The target is a pilin from Massilia frigida, possibly a single domain of it: VALPAYQDYVAKTKVTAAADEAAGGRTGIDTEVMQSPNLSAAAAMQATKMQAESINCTITTTAATAGVVDLSCTIKGGPASVTGKTVTWSRATSGNWTCKAIGVAAEHTTPSCPP

The starting design is a 91-residue minibinder: MSLVDIIRAKRDRVREIVERRGYSEDSPASRDDIRAIVRYLDDLYRRVAEAGGAPENLEFIALLREQLRARAQAPGPNPLVSFRRQLDDLL

In silico complex, binder last:
Amino acid sequence: VALPAYQDYVAKTKVTAAADEAAGGRTGIDTEVMQSPNLSAAAAMQATKMQAESINCTITTTAATAGVVDLSCTIKGGPASVTGKTVTWSRATSGNWTCKAIGVAAEHTTPSCPP
Amino acid sequence: MSLVDIIRAKRDRVREIVERRGYSEDSPASRDDIRAIVRYLDDLYRRVAEAGGAPENLEFIALLREQLRARAQAPGPNPLVSFRRQLDDLL
């Protein structure tokens, strides 16, 4: 009976970690796209200064096109409700970043990174 | 001790350090502050285990330790500020 509450805490812990870790790569991308708004996916990933694999995430990016780029964490570990799901920070041409926790139930997300 | 009690106690300890140091998202965190929180989690784990606490509580303490260490190793915001935010979100 206590296990459902535990699993919810673990799920939310993994989702918030994914958003926080991926958020860390935004500044590097901002810097690079100011100089070169079109980057290959490899260049965008290098710009994050992140390792591709962490305990919480497999980190990927799309190519940057006119400053538009996605920076994603695919969640490692945690309950089936969140493992393998993707938290994506999306950069608009304006330079604004928004976050989505794709495929994640609302109760495991935060207002700053909704499903 | 319940999972909520564990989360709240850790959040309060991390908040105290963040406020005392004046850490912001952009501040580097002292390794001594990070080690202190890790040590507190290790001490809590040991006390809960010795008292015969529920395996879920032990696993959750270990998870929190893992999350703090991961934040300390990644680029991005101050690991204690972000860890406090994570703990706040759980409550």

All structures and binding effects here are computed, not measured.

The binder sits along a target helix. Its Leu3, Ile7, Phe60 and Leu90 gather around the target's Tyr6 and Tyr9, while Leu63 covers the target's Val10 and Thr13. Further along, binder Gln67 and Gln86 make hydrogen bonds, and Arg71 and Arg85 form salt bridges with target Asp20. Each variant alters the binder and is compared with the best design so far.

Problem: Does the variant with Glu59 to Trp, Ser82 to Arg and Leu90 to Asp gain or lose predicted affinity?

Solution: It loses a great deal, and no reliable complex emerges. In helix 3, Glu59 hydrogen-bonded to target Tyr6. In helix 4, Ser82 grazed target Asp20, and Leu90 lay against target Tyr9 and Lys12. A charge replacing that leucine may be costly, though no substitution is tested alone.

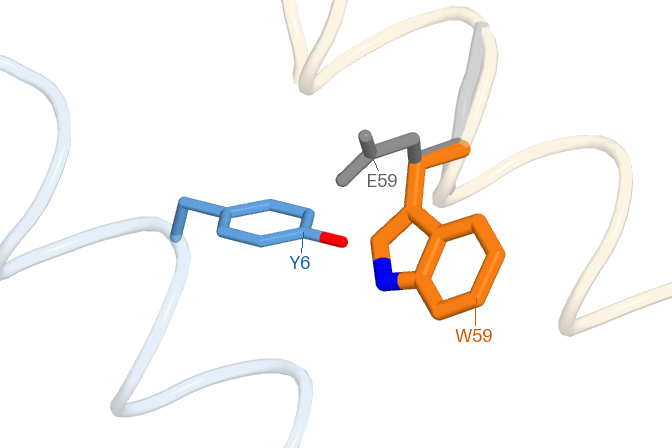
Glu59 to Trp near target Tyr6, overlaid on the earlier pose, with the old side chain gray, the new orange and target residues blue. Only one of the repeated predictions is pictured each time, with dashes for its possible hydrogen bonds; the description keeps to bonds found in a majority of the models.

Problem: Is it true that Phe60 to Tyr, Leu63 to Val and Arg71 to Ile weaken predicted binding?

Solution: Yes, greatly, leaving the binder's placement uncertain. These helix 3 substitutions add a hydroxyl near the target's Tyr6, Tyr9 and Val10, shorten the side chain over its Thr13, and remove a salt bridge to its Asp20. Any could contribute.

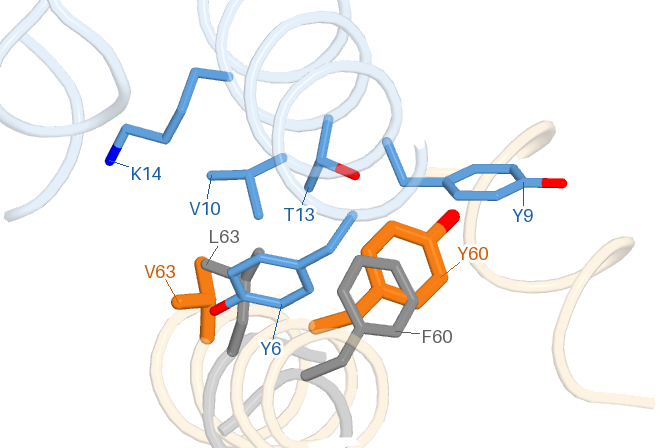
Phe60 to Tyr and Leu63 to Val, overlaid on the earlier pose near target Tyr6, Tyr9, Val10 and Thr13.

Problem: Would Glu50 to Arg, Ala74 to Val and Pro75 to Lys hurt the modelled grip?

Solution: No, they improve it and are carried forward. In the binder's loop, Val74 reaches target Glu21, which alanine did not, and Lys75 lies against target Lys49, whereas proline met Met50. Binder Ala70 also gains contact with target Ile55. Position 50, in helix 2, makes no lasting contact either way, so broader loop coverage is a plausible explanation.

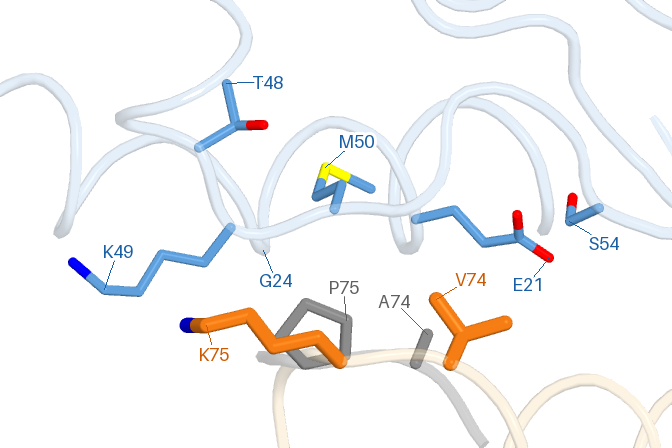
Pro75 to Lys and Ala74 to Val, with target Glu21, Lys49 and Met50.

Problem: Do Leu3 to Val, Lys75 to Met and Leu90 to Pro compromise predicted binding?

Solution: Yes, severely, with no dependable arrangement. Both leucines touched target Tyr9, and Lys75 met target Lys49. Valine has less reach from helix 1, and proline may distort the end of helix 4.

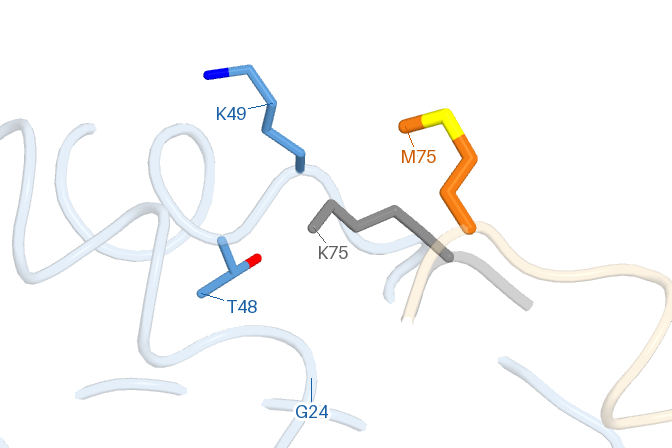
Lys75 to Met, overlaid on the earlier pose near target Gly24, Thr48 and Lys49.

Problem: Are Ile7 to Thr, Glu66 to Met and Leu90 to Thr favourable for predicted binding?

Solution: No, they are strongly unfavourable, and the docking becomes uncertain. Glu66, in helix 3, rested on target Ile55. Ile7, in helix 1, and Leu90 flanked target Tyr9, whose ring smaller, more polar threonines probably cover poorly.

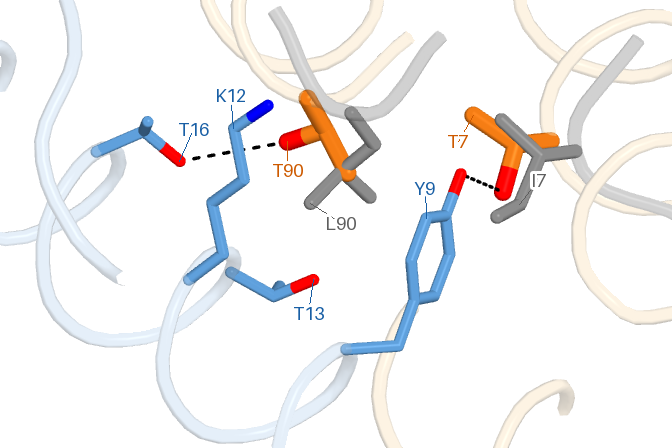
Leu90 to Thr and Ile7 to Thr, with target Tyr9 and Lys12.

Problem: Does predicted affinity rise or fall with Glu66 to Gln, Ser82 to Asn and Gln86 to Arg?

Solution: It falls sharply, without a credible complex. Glu66 touched target Ile55, and Ser82 skimmed target Asp20. Gln86, in helix 4, hydrogen-bonded to the target's Thr16 and Thr13 backbone, so the longer, charged arginine may not fit there.

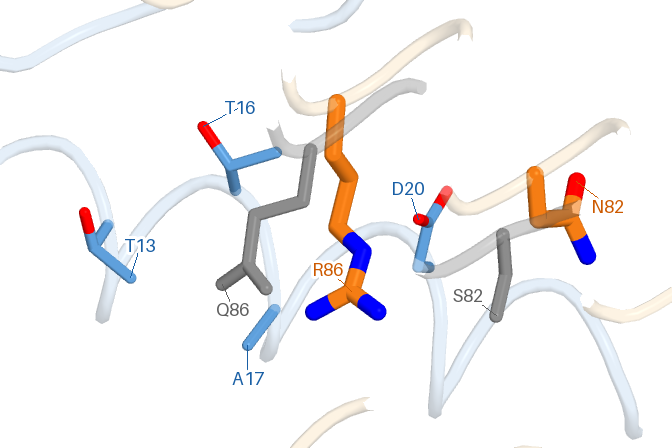
Gln86 to Arg and Ser82 to Asn, with target Thr13, Thr16 and Asp20.

Problem: A colleague expects Leu63 to Phe, Gln73 to Arg and Gln86 to Ala to bind more poorly. Does the prediction agree?

Solution: No, predicted binding is far stronger, and all three are kept. Phe63 covers target Val10 and Thr13 as leucine did, but with a broad ring. Ala86 trades glutamine's hydrogen bonds for nonpolar contact with target Thr16, while position 73 stays clear of the target.

Elsewhere, binder Arg71 exchanges its salt bridge for contact with target Ala17, Pro77 meets target Asp20, and Asp89 hydrogen-bonds to target Thr16. Binder Glu56 draws away from the target's Leu3 and Tyr6. The larger residue at 63 and smaller one at 86 may together seat the helices better.

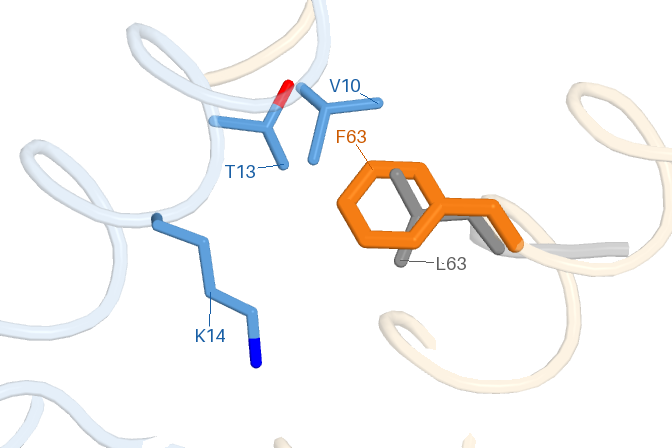
Leu63 to Phe, with target Val10, Thr13 and Lys14.

Problem: Would Gln67 to Glu, Val74 to Ala and Ala86 to Leu loosen the modelled hold?

Solution: Yes, drastically, and no trustworthy placement remains. Gln67, in helix 3, touched target Thr13 and hydrogen-bonded to target Asn56, and glutamate lacks its donor group. Alanine at 74 has less reach toward target Glu21, while leucine may crowd target Thr16.

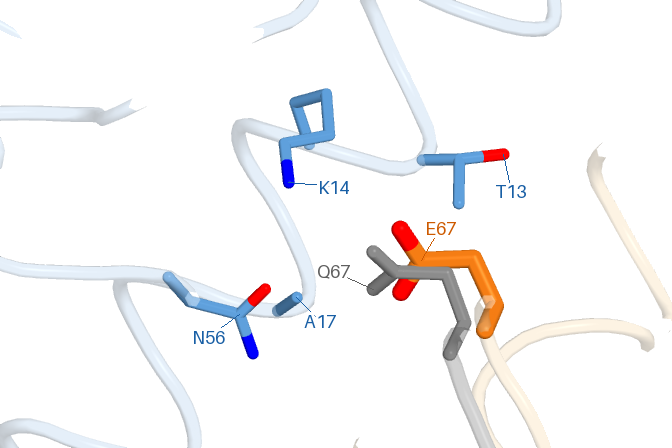
Gln67 to Glu, with target Thr13 and Asn56.

Problem: Is predicted binding compromised by Leu3 to Ile, Glu59 to Pro and Ala86 to Phe?

Solution: Yes, badly, with the complex unresolved. Leu3 and Glu59 both touched target Tyr6. Isoleucine changes the shape offered to it, proline may disrupt helix 3, and phenylalanine puts a ring where a methyl met target Thr16.

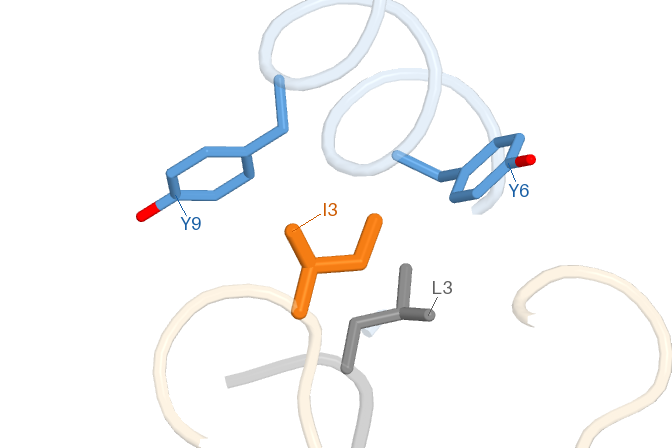
Leu3 to Ile, with target Tyr6 and Tyr9.

Problem: Are Phe63 to Val, Lys75 to Leu and Asp89 to Leu expected to favour binding?

Solution: No, the variant is predicted to be far worse and has no reliable position. Valine offers less surface to target Val10 and Thr13. Lys75 hydrogen-bonded to the backbone of target Gly24, and Asp89, in helix 4, to target Thr16. Leucine side chains can make neither bond.

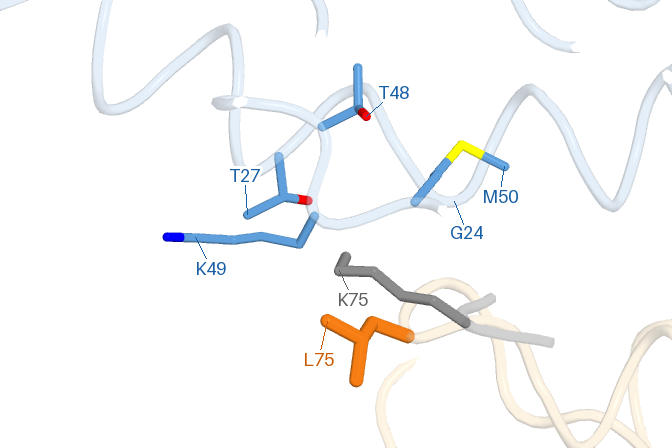
Lys75 to Leu, with target Gly24, Lys49 and Met50.

Problem: Is predicted affinity gained or lost with Glu66 to Tyr, Pro77 to His and Ala86 to Tyr?

Solution: Much is lost, along with any dependable docking. The original residues rested on the target's Ile55, Asp20 and Thr16, respectively. Each replacement is bulkier, which suggests crowding, and histidine also removes proline's restraint on the loop.

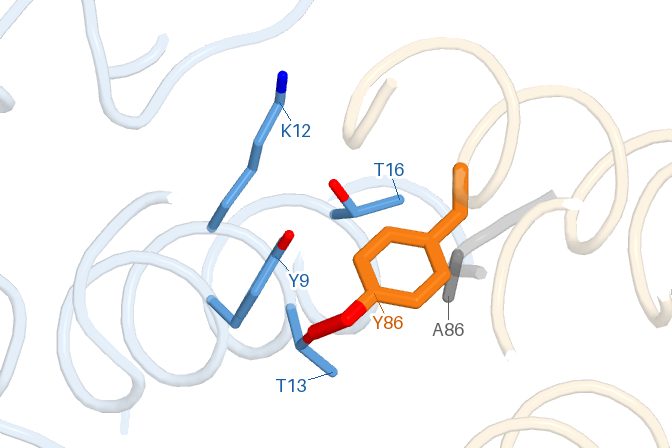
Ala86 to Tyr, with target Lys12, Thr13 and Thr16.

Problem: Is the variant with Glu56 to Gly, Phe63 to Met and Arg73 to Asp a poorer binder in the model?

Solution: Yes, far poorer, and its placement is unclear. Glu56 only brushed the target's Ala2 and Tyr6, and Arg73 had no lasting contact. Glycine may loosen helix 3, and flexible methionine may fit target Val10 and Thr13 less well than a ring.

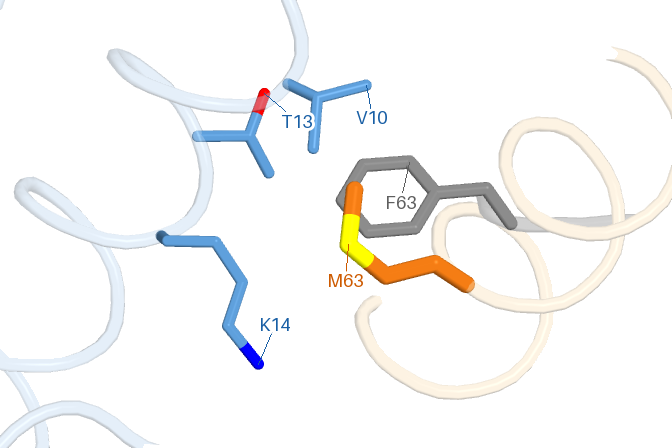
Phe63 to Met, with target Val10 and Thr13.

Problem: Would Lys10 to Tyr, Phe63 to Leu and Lys75 to Pro harm the predicted grip?

Solution: Yes, greatly. Leu63 retains target Val10 but loses Thr13. Pro75 gives up the bond to target Gly24 and contact with target Lys49, only skimming the surface. Binder Arg85 and Asp89 lose their polar links, and renewed contacts from Arg71 to target Asp20 and Glu56 to target Tyr6 do not compensate. Position 10, in helix 1, stays off the interface, so the two reversions are the likelier cause.

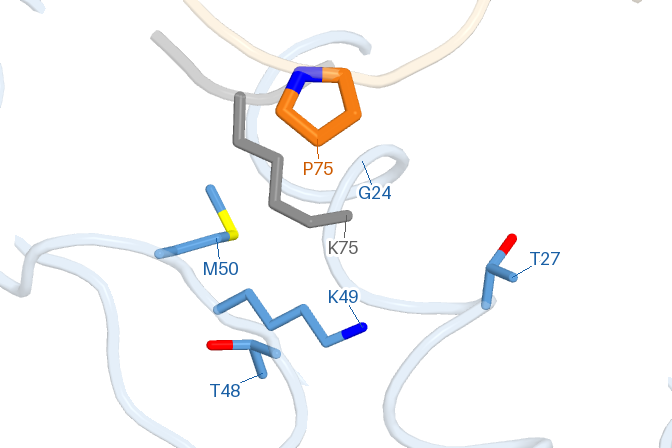
Lys75 to Pro, with target Gly24, Lys49 and Met50.

Problem: Do Asp32 to Ala, Phe60 to Leu and Phe63 to Glu compromise modelled binding?

Solution: Yes, heavily, leaving no convincing complex. Asp32, in helix 2, was off the interface. Leucine shrinks the side chain beside the target's tyrosines, and glutamate brings a charge to target Val10, a probable mismatch.

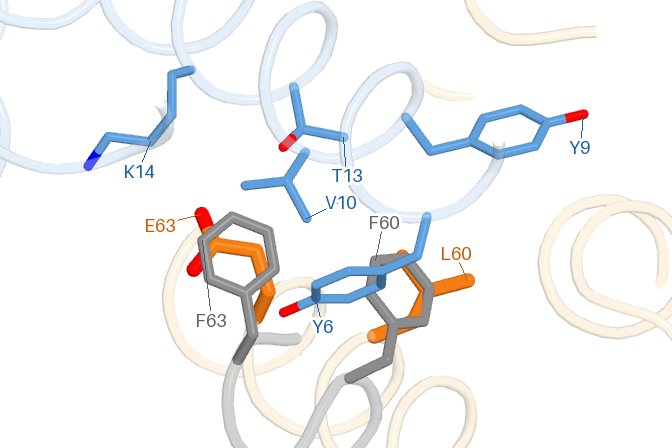
Phe60 to Leu and Phe63 to Glu, with target Tyr6, Tyr9, Val10 and Thr13.

Problem: Are Ala9 to Leu, Phe60 to Leu and Arg84 to Phe favourable in the prediction?

Solution: Yes, and all are carried forward. Leu60 keeps target Tyr6 but loses Tyr9 and Val10, and binder Asp89 loses its bond to target Thr16. Positions 9 and 84, in helices 1 and 4, make no lasting contact before or after. The contacts do not explain the gain, but Leu60 is evidently tolerated, which casts more suspicion on Glu63 in the preceding variant.

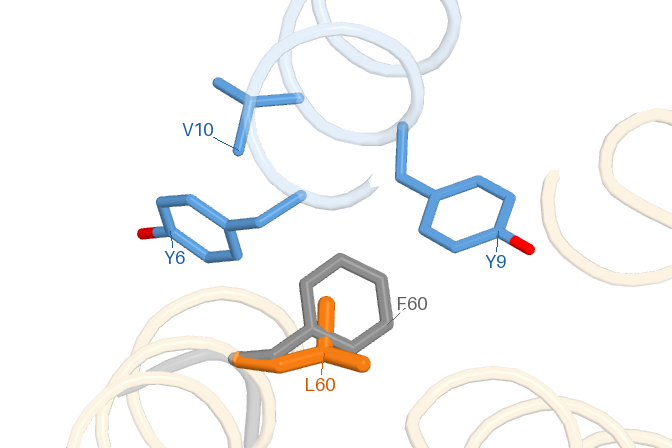
Phe60 to Leu, with target Tyr6, Tyr9 and Val10.

Problem: Do Val4 to Pro, Asp42 to Thr and Ala54 to Ser raise or lower predicted affinity?

Solution: They lower it. Position 4 grazes target Tyr9 either way, while 42, in helix 2, and 54, in a loop, stay off the interface. The contacts offer no explanation, though proline might unsettle helix 1.

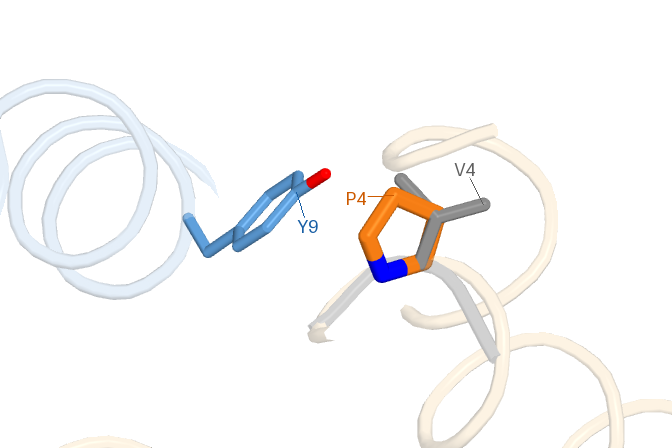
Val4 to Pro, with target Tyr9.

Problem: Is it true that Gln67 to Ser, Arg85 to Lys and Asp89 to Ser reduce predicted binding?

Solution: Yes, steeply, and the complex becomes uncertain. In the best design so far, Arg85 has no lasting contact and Asp89 only brushes target Thr16 and Thr110. Suspicion falls on serine at 67, probably too short to span target Thr13 and Asn56.

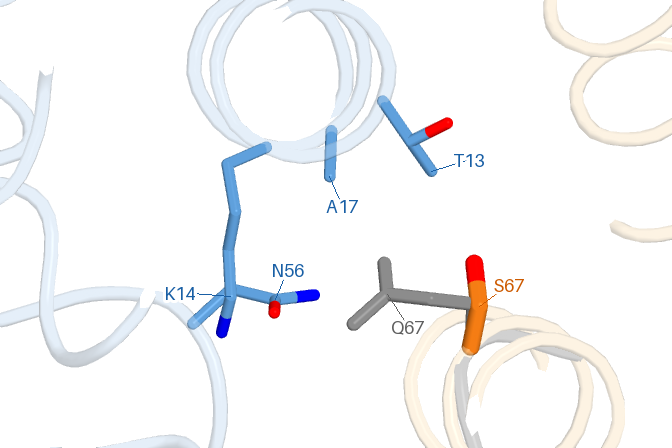
Gln67 to Ser, overlaid on the earlier pose near target Thr13 and Asn56.

Problem: Would Ile7 to Gly, Leu60 to Asp and Ala86 to Leu hurt the computed grip?

Solution: Yes, severely, with no reliable docking. Glycine removes the side chain against target Tyr9, aspartate replaces a nonpolar partner of target Tyr6, and leucine may again crowd target Thr16.

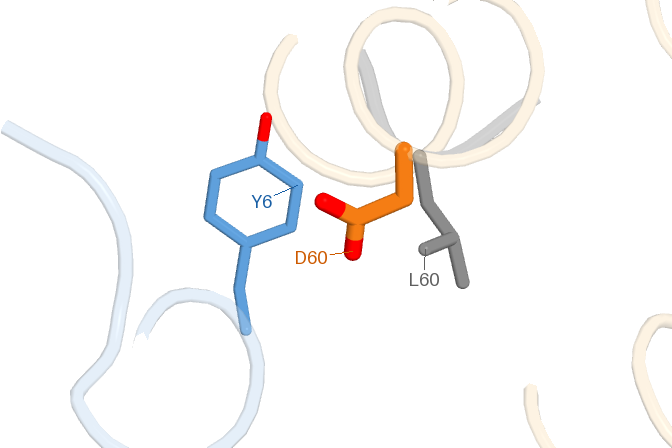
Leu60 to Asp, overlaid on the earlier pose near target Tyr6.

The best design overall carries Ala9 to Leu, Glu50 to Arg, Phe60 to Leu, Leu63 to Phe, Gln73 to Arg, Ala74 to Val, Pro75 to Lys, Arg84 to Phe and Gln86 to Ala. It is predicted to bind far better than the start, with a confidently modelled interface.

Its sequence is: MSLVDIIRLKRDRVREIVERRGYSEDSPASRDDIRAIVRYLDDLYRRVARAGGAPENLELIAFLREQLRARARVKGPNPLVSFFRALDDLL

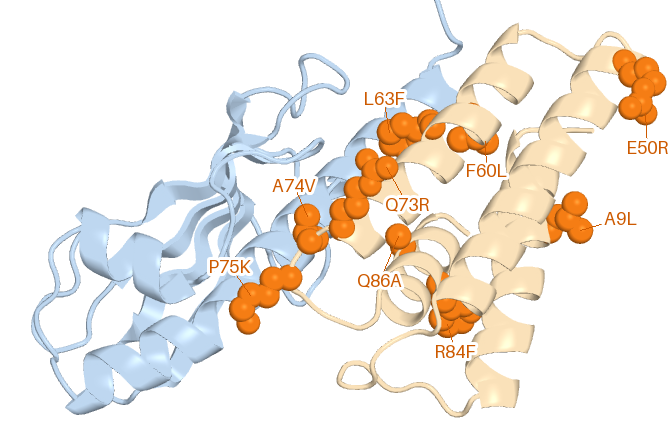
The final complex, with the target pale blue, the binder pale orange and side chains that differ from the start as orange spheres.

Because substitutions came in groups, the lessons for each position are inferences. The predictions favor nonpolar cover for the target's Tyr6 and Tyr9, supplied by binder Leu3, Ile7, Leu60 and Leu90. They favor an aromatic ring at 63 over target Val10 and Thr13, a small residue at 86 against target Thr16, and glutamine at 67 bonding to target Asn56.

In the binder's loop, they favor Val74 against target Glu21, Lys75 reaching the backbone of target Gly24, and Pro77 beside target Asp20. That aspartate also accepts a hydrogen bond from binder Ser82, and its original salt bridges appear dispensable. The predictions disfavor variants with bulk at 86, acidic residues at 60, 63, 67 or 90, small or polar replacements around target Tyr9, or new prolines in the helices.